The target is a NusG-like N-terminal domain-containing protein from Paludibaculum.

Target sequence: MQQYPWHAIRTKPHQEQIVAEGLRAKGYEDFFPSYRSRRKWTDRIKFVDLPLFDGYVFVRFDPLKWVPIKSTPGVLQIVWGHISEAEIEGVRRLAAGNLTASPCPYLREGMTVRVRSGPLKGVSGVLDKVKNRYVLVLSVHLLQRSVQVEVDAESVEALT

Starting minibinder: QPPRLTRFTARDKDGNVAEVSGRVTAKKARKYRDLIRDMESQGLSARQIADILVRTFGLRLNQ

This is the structural model for those sequences.
Amino acid sequence: MQQYPWHAIRTKPHQEQIVAEGLRAKGYEDFFPSYRSRRKWTDRIKFVDLPLFDGYVFVRFDPLKWVPIKSTPGVLQIVWGHISEAEIEGVRRLAAGNLTASPCPYLREGMTVRVRSGPLKGVSGVLDKVKNRYVLVLSVHLLQRSVQVEVDAESVEALT
Amino acid sequence: QPPRLTRFTARDKDGNVAEVSGRVTAKKARKYRDLIRDMESQGLSARQIADILVRTFGLRLNQ
Repeated sequence: MQQYPWHAIRTKPHQEQIVAEGLRAKGYEDFFPSYRSRRKWTDRIKFVDLPLFDGYVFVRFDPLKWVPIKSTPGVLQIVWGHISEAEIEGVRRLAAGNLTASPCPYLREGMTVRVRSGPLKGVSGVLDKVKNRYVLVLSVHLLQRSVQVEVDAESVEALT
Repeated sequence: QPPRLTRFTARDKDGNVAEVSGRVTAKKARKYRDLIRDMESQGLSARQIADILVRTFGLRLNQ
């Protein structure tokens, strides 16, 4: 089984989906996570899908064979550096759930927890408190970008 | 076209230098040099480049 590391791809503005589709058409395993944002539209509520990591697509590839990635329409840059399997899997789980997830300010450190129940069971991240609600924060440290989802305090356990 | 012990040098804009080595074919050696050139053009530090080459590609860090 071939298992190349994850890389981040910086795309032209608003071209994340086109890049992800182009990479998939070339046979790459891509990952472009989004979230549903609620917008008030005149007298009704509208939902739009927005990137969790604006301007980025993730892709597994052999880094020695980077040229086909770079030549994909809409790609600006390969962001070289380490992205862990756990970082991508955590974001995948968060994005795949029917959860209210969103981008948040980058959070490097804090109380590390693991989700012990629910759709994110087994995912680790940093527990933070926003107003009177608890959130699980997941980060892709290479990009200095974070995402959050509301959690119940009872559904997480401290790691340490 | 047998693999040979090959050294690769990476330089950053601050003048720091890192050297790694590994047994590679001439074809792979060209690919590593192209990769290093791209990482240098992106402004990665010599330490960052060396870390990627060691962690991802199994090359050895030289002093």

Every structure and binding outcome here was computed, and nothing was measured.

## Candidate 1: L35->M + Q42->M

With L35->M + Q42->M, both in the binder's first helix, predicted affinity fell below that of the starting design, which remained the incumbent. L35 had rested against target W80, while Q42 lay against target Q77 and hydrogen-bonded to the backbone of I78. The variant could not be placed reliably. Methionine cannot reproduce glutamine's hydrogen bond, which may have contributed.

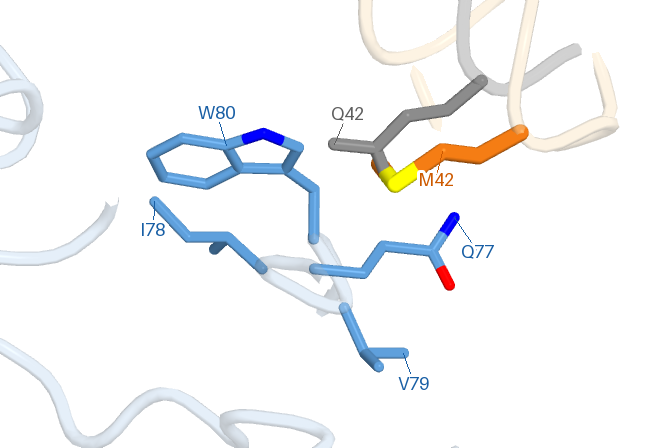
Q42->M beside target Q77, I78, V79 and W80, with the old side chain gray, the new one orange and target residues blue. Here and below, any dashes link polar atoms that lie close in one sampled model; some don't hold up in repeat predictions, and the text doesn't count them.

## Candidate 2: L35->M

L35->M alone ranked about level with the incumbent and was not kept. Methionine met target W80 as leucine had, so either hydrophobic side chain seemed to serve. The previous loss therefore pointed to Q42->M, alone or in combination.

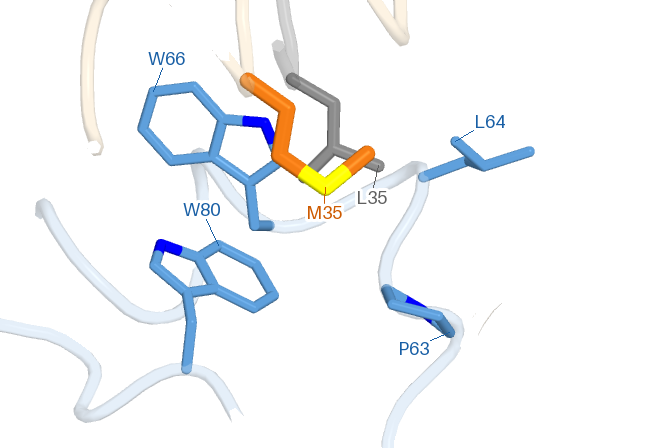
L35->M near target P63, L64, W66 and W80.

## Candidate 3: R55->Q

R55->Q, in the second helix, left predicted affinity essentially unchanged. Arginine had lain against target H82 and hydrogen-bonded to it, whereas the shorter glutamine only grazed it. That interaction apparently contributed little. The incumbent retained R55.

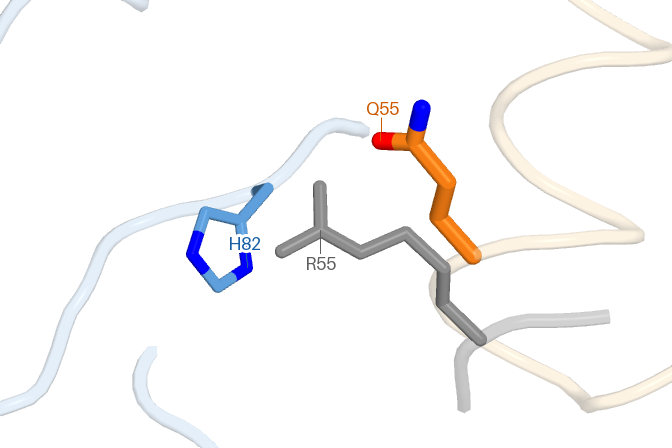
R55->Q beside target H82.

## Candidate 4: K31->M + L44->F

K31->M + L44->F ranked lower and was discarded. In the first helix, K31 had leaned on target L64, and loop residue L44 had just brushed target W80. More hydrophobic surface might seem suited to such neighbors, but the variant had no dependable pose, and the old contacts did not reveal which mutation hurt.

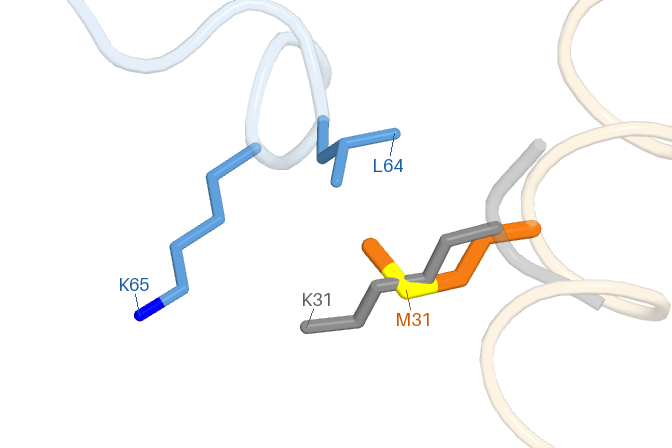
K31->M near target L64 and K65.

## Candidate 5: I52->P + F57->I

Predicted affinity fell with I52->P + F57->I, so the incumbent stood. These second-helix residues had covered two target patches, I52 at W80 and G81, and F57 at P63 and L64. The variant's placement was uncertain. Proline lacks the backbone NH that a helix needs, and isoleucine has less reach than phenylalanine, so either could have been responsible.

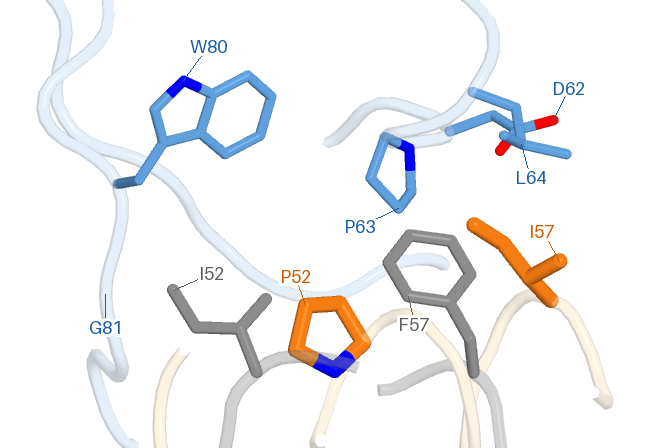
I52->P + F57->I among target D62, P63, L64, W80 and G81.

## Candidate 6: Y32->F + M39->S

Y32->F + M39->S, both in the first helix, ranked higher and became the incumbent. F32 kept tyrosine's contact with target L64, while the small S39 gave up methionine's contact with W80. Binder T56 and F57 now reached that tryptophan. Meanwhile, binder D38 lost its hydrogen bond to W80, and Q42 lost its hold on target Q77 and I78.

Shedding a hydroxyl may have suited the nonpolar L64, or the smaller serine may have let the second helix settle closer. Neither mutation was tested alone.

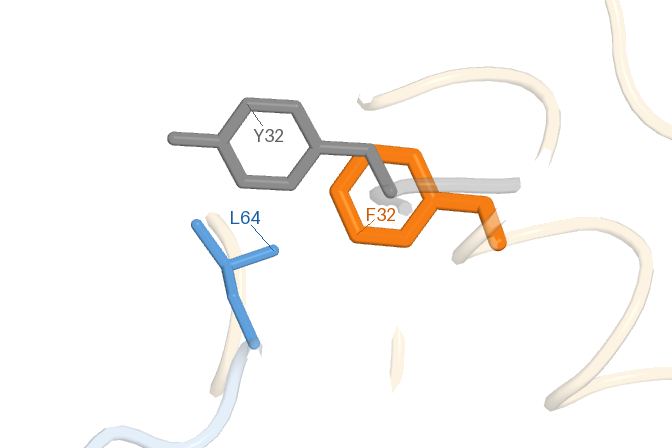
Y32->F beside target L64.

## Candidate 7: F57->Y

F57->Y sent predicted affinity sharply down and was rejected. The incumbent's F57 sat against target P63, L64 and W80, but the tyrosine variant had no trustworthy pose. Tyrosine adds only a hydroxyl, and in this arrangement that polar group may have lacked room or a partner.

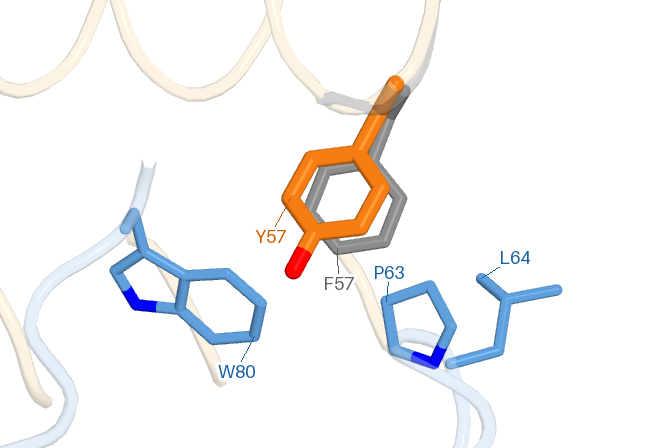
F57->Y near target P63, L64 and W80, with the variant laid onto the earlier design's pose.

## Candidate 8: S39->M + F57->Y

S39->M + F57->Y ranked roughly even with the incumbent, which stayed in place. M39 returned to target W80, while Y57 kept P63 but left L64 and W80. Binder T56 also left W80, D38 regained its hydrogen bond to it, and Q42 lay against target Q77 and hydrogen-bonded to it.

Compared with the previous candidate, restoring methionine erased tyrosine's large penalty, perhaps because the first helix again held W80.

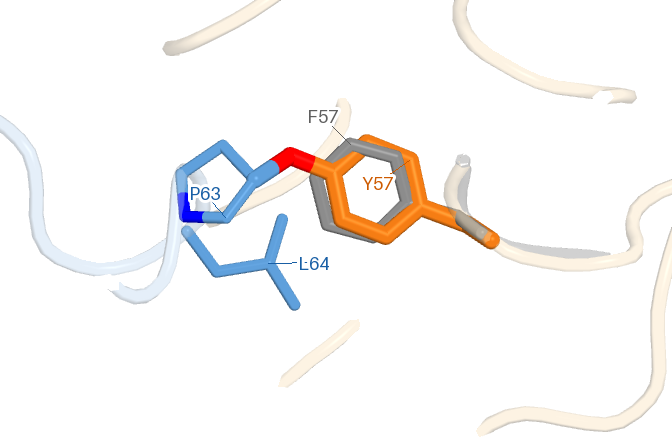
F57->Y near target P63 and L64, with the old binder laid onto the new pose.

## Candidate 9: K28->V + D38->Y

K28->V + D38->Y ranked far lower and was dropped. Both sites lay in the first helix, where K28 had touched target L64, and D38 had rested on target W66 and formed a salt bridge with K70. No reliable complex emerged. Valine is short and poorly suited to helices, and tyrosine removes the negative charge, but their effects could not be separated.

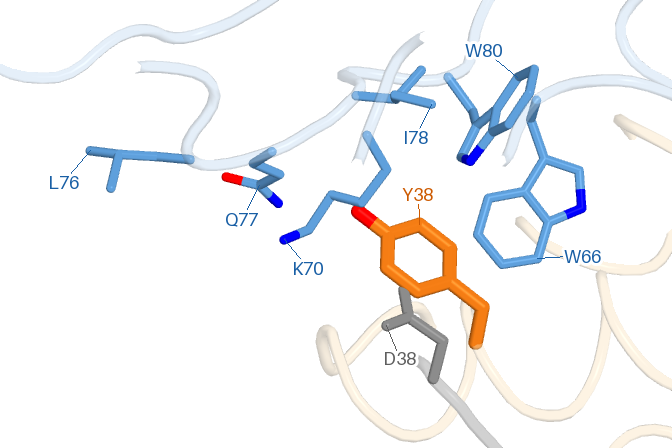
D38->Y near target W66, K70, L76, Q77, I78 and W80.

## Candidate 10: D38->H

Predicted affinity fell with D38->H, and the incumbent held. Histidine could not replace aspartate's salt bridge to target K70, and the modelled pose became uncertain. With serine at binder position 39, the new ring apparently offered too little in return.

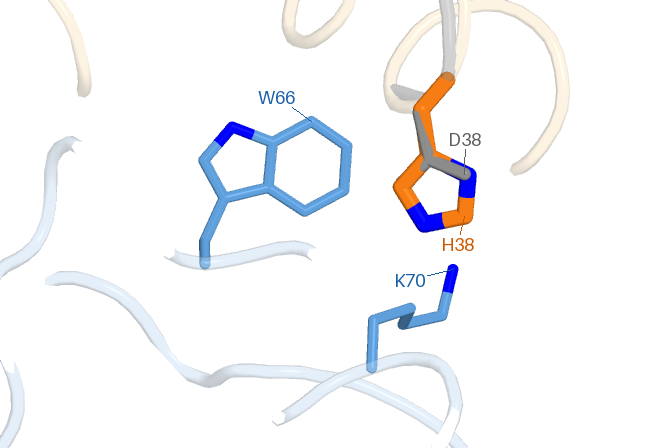
D38->H near target W66 and K70, with the variant laid onto the earlier design's pose.

## Candidate 11: D38->H + S39->M

With D38->H + S39->M, predicted affinity rose greatly, making this the new incumbent. The binder shifted its pose. H38 gave up the salt bridge to target K70 but lay against both W66 and W80, and M39 also met W80. Binder L35 gained contact with target P63 and L64, Q42 recovered its hydrogen bond to the I78 backbone, and T56 and F57 withdrew from W80.

Histidine had ranked lower beside serine, so its effect depended on its neighbor. The ring and methionine probably supported a pose with the first helix seated against both tryptophans.

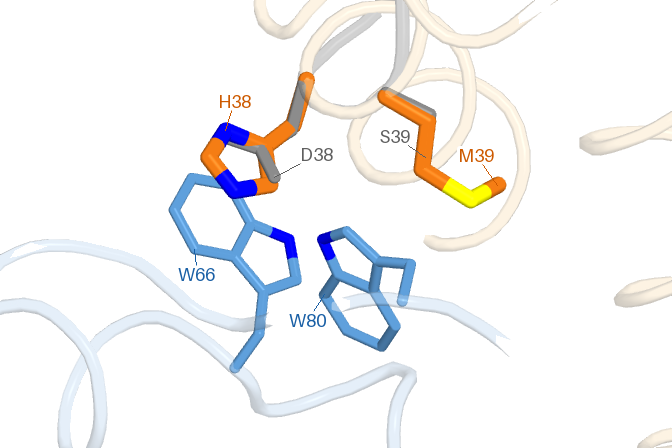
D38->H + S39->M beside target W66 and W80, with the old binder laid onto the new pose.

## Candidate 12: F57->Y

On this background, F57->Y ranked higher and was carried forward. Y57 preserved phenylalanine's contacts with target P63 and L64 and added hydrogen bonds to D62 and the L64 backbone. The same mutation had been very costly in candidate 7. The shifted pose probably now placed the hydroxyl within reach of polar partners.

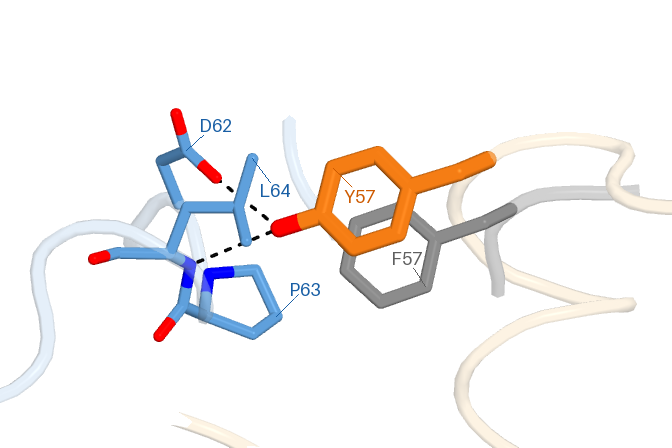
F57->Y beside target D62, P63 and L64.

## Candidate 13: A18->V

A18->V made no appreciable difference to predicted affinity and was not adopted. Valine generally suits strands, but this site in the binder's second strand made no lasting contact with the target as either residue.

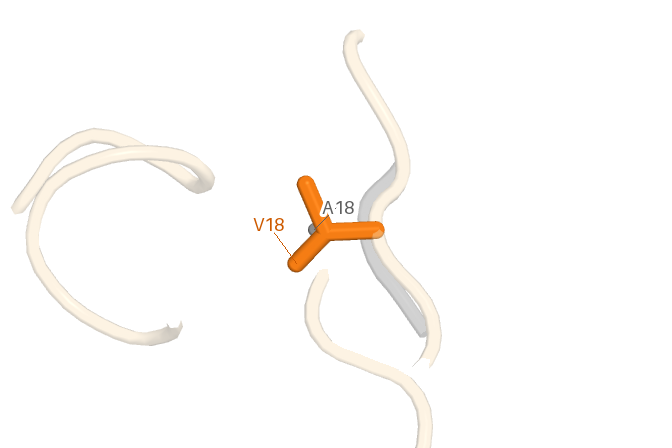
A18->V, with no target residue close enough to be drawn.

## Candidate 14: F32->I + H38->F

A steep fall in predicted affinity followed F32->I + H38->F, leaving the incumbent in place. I32 still touched target L64, and F38 kept W66 and W80 while also meeting K70, so the contacts did not explain the loss. Isoleucine may have filled the space poorly, or histidine's smaller, polar ring may have suited a site near lysine better.

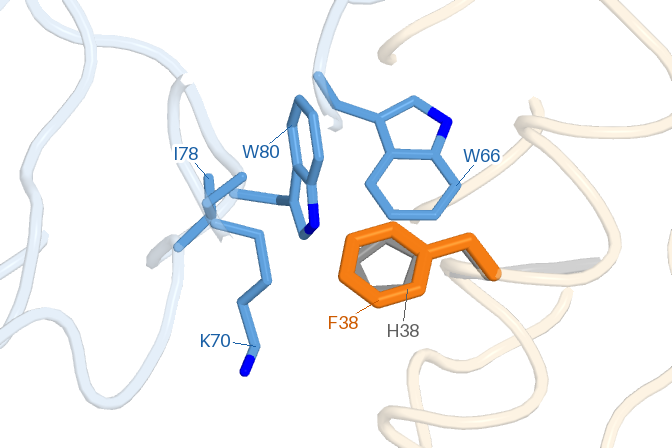
H38->F among target W66, K70, I78 and W80.

## Candidate 15: K31->R + D34->E

K31->R + D34->E ranked about the same as the incumbent and was set aside. Both first-helix mutations preserved charge. R31 leaned on target L64 as lysine had, and E34, like aspartate, only skimmed W66. The extra length apparently found nothing useful.

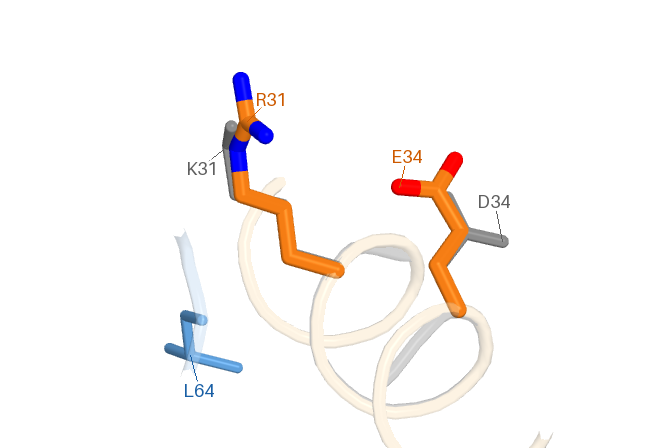
K31->R + D34->E near target L64.

## Candidate 16: F32->I + Y57->R

F32->I + Y57->R ranked much lower and was not retained. I32 remained against target L64, but R57 lost tyrosine's hydrogen bonds and its contacts with P63 and L64, merely brushing target Y4 and D62. Binder T56 also lost target P5.

A new hydrogen bond from binder H38 to W80 and a contact between binder Q42 and Q77 did not compensate. Losing tyrosine's fit was a plausible cause, though F32->I could have shared the blame.

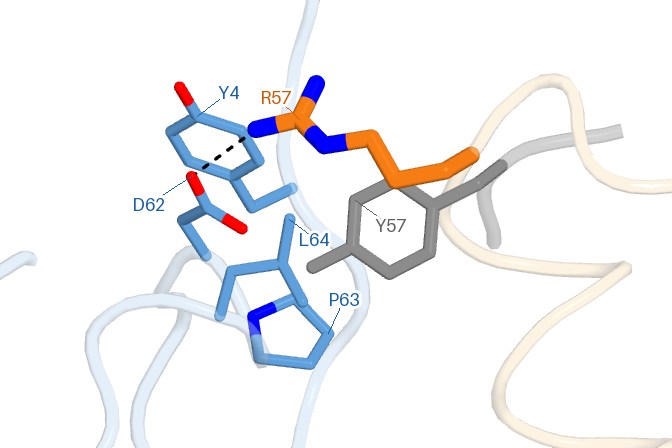
Y57->R near target Y4, D62, P63 and L64.

## Candidate 17: F32->V + T56->I

Predicted affinity fell heavily with F32->V + T56->I, and the incumbent stayed. V32 still met target L64. In the second helix, T56 had sat against target P5 and P63, whereas I56 only grazed them and G81. Binder Q42 gained contact with target Q77.

Every candidate that replaced F32 with a smaller, branched residue ranked far lower. This suggested that the ring mattered, although each carried a second mutation.

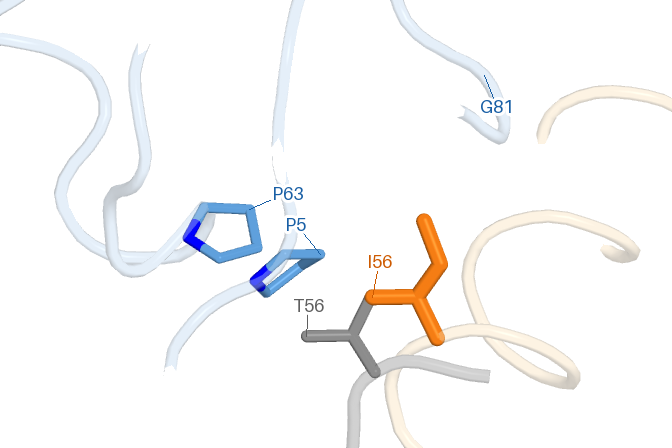
T56->I near target P5, P63 and G81.

## The final design

Candidate 12 was the best overall. It differed from the start by Y32->F + D38->H + F57->Y, ranked far higher, and had a confidently predicted interface.

Final sequence: QPPRLTRFTARDKDGNVAEVSGRVTAKKARKFRDLIRHMESQGLSARQIADILVRTYGLRLNQ

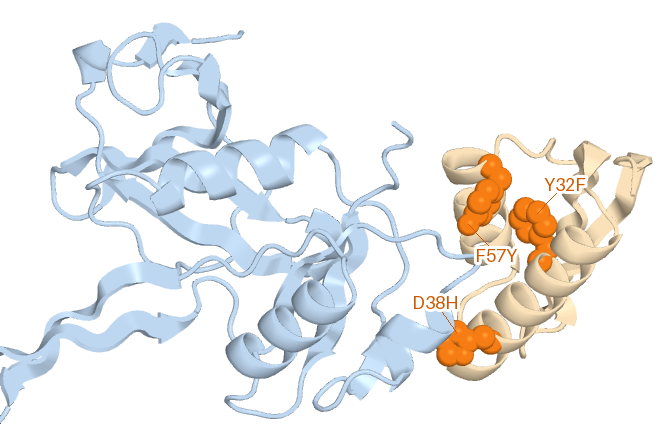
The final complex, with the target pale blue, the binder pale orange and side chains that differ from the start shown as orange spheres.

## What the target wants

The predictions favored nonpolar and aromatic cover over target P63, L64, W66 and W80. Binder L35 reached across that patch, with methionine tolerated there in the starting design. H38 lay against both tryptophans and helped when paired with M39, while L44 and I52 added cover on W80. Target L64 was met by the aromatic F32 and the long side chains of K28 and K31, with arginine tolerated at 31.

Around this patch, the predictions favored well-placed polar groups. Binder Q42 hydrogen-bonded to target W80 and the I78 backbone, and T56 fitted against P5 and P63. Y57 bonded to target D62 and the L64 backbone, but was an advantage only with H38 and M39 present. R55's bond to target H82 appeared dispensable in the starting design.

The predictions disfavored H38 or Y57 alongside S39. They also argued against small branched residues at 32, larger aromatics at 38, methionine at 42, proline at 52, isoleucine at 56, and isoleucine or arginine at 57, although each of these was tried only with another mutation.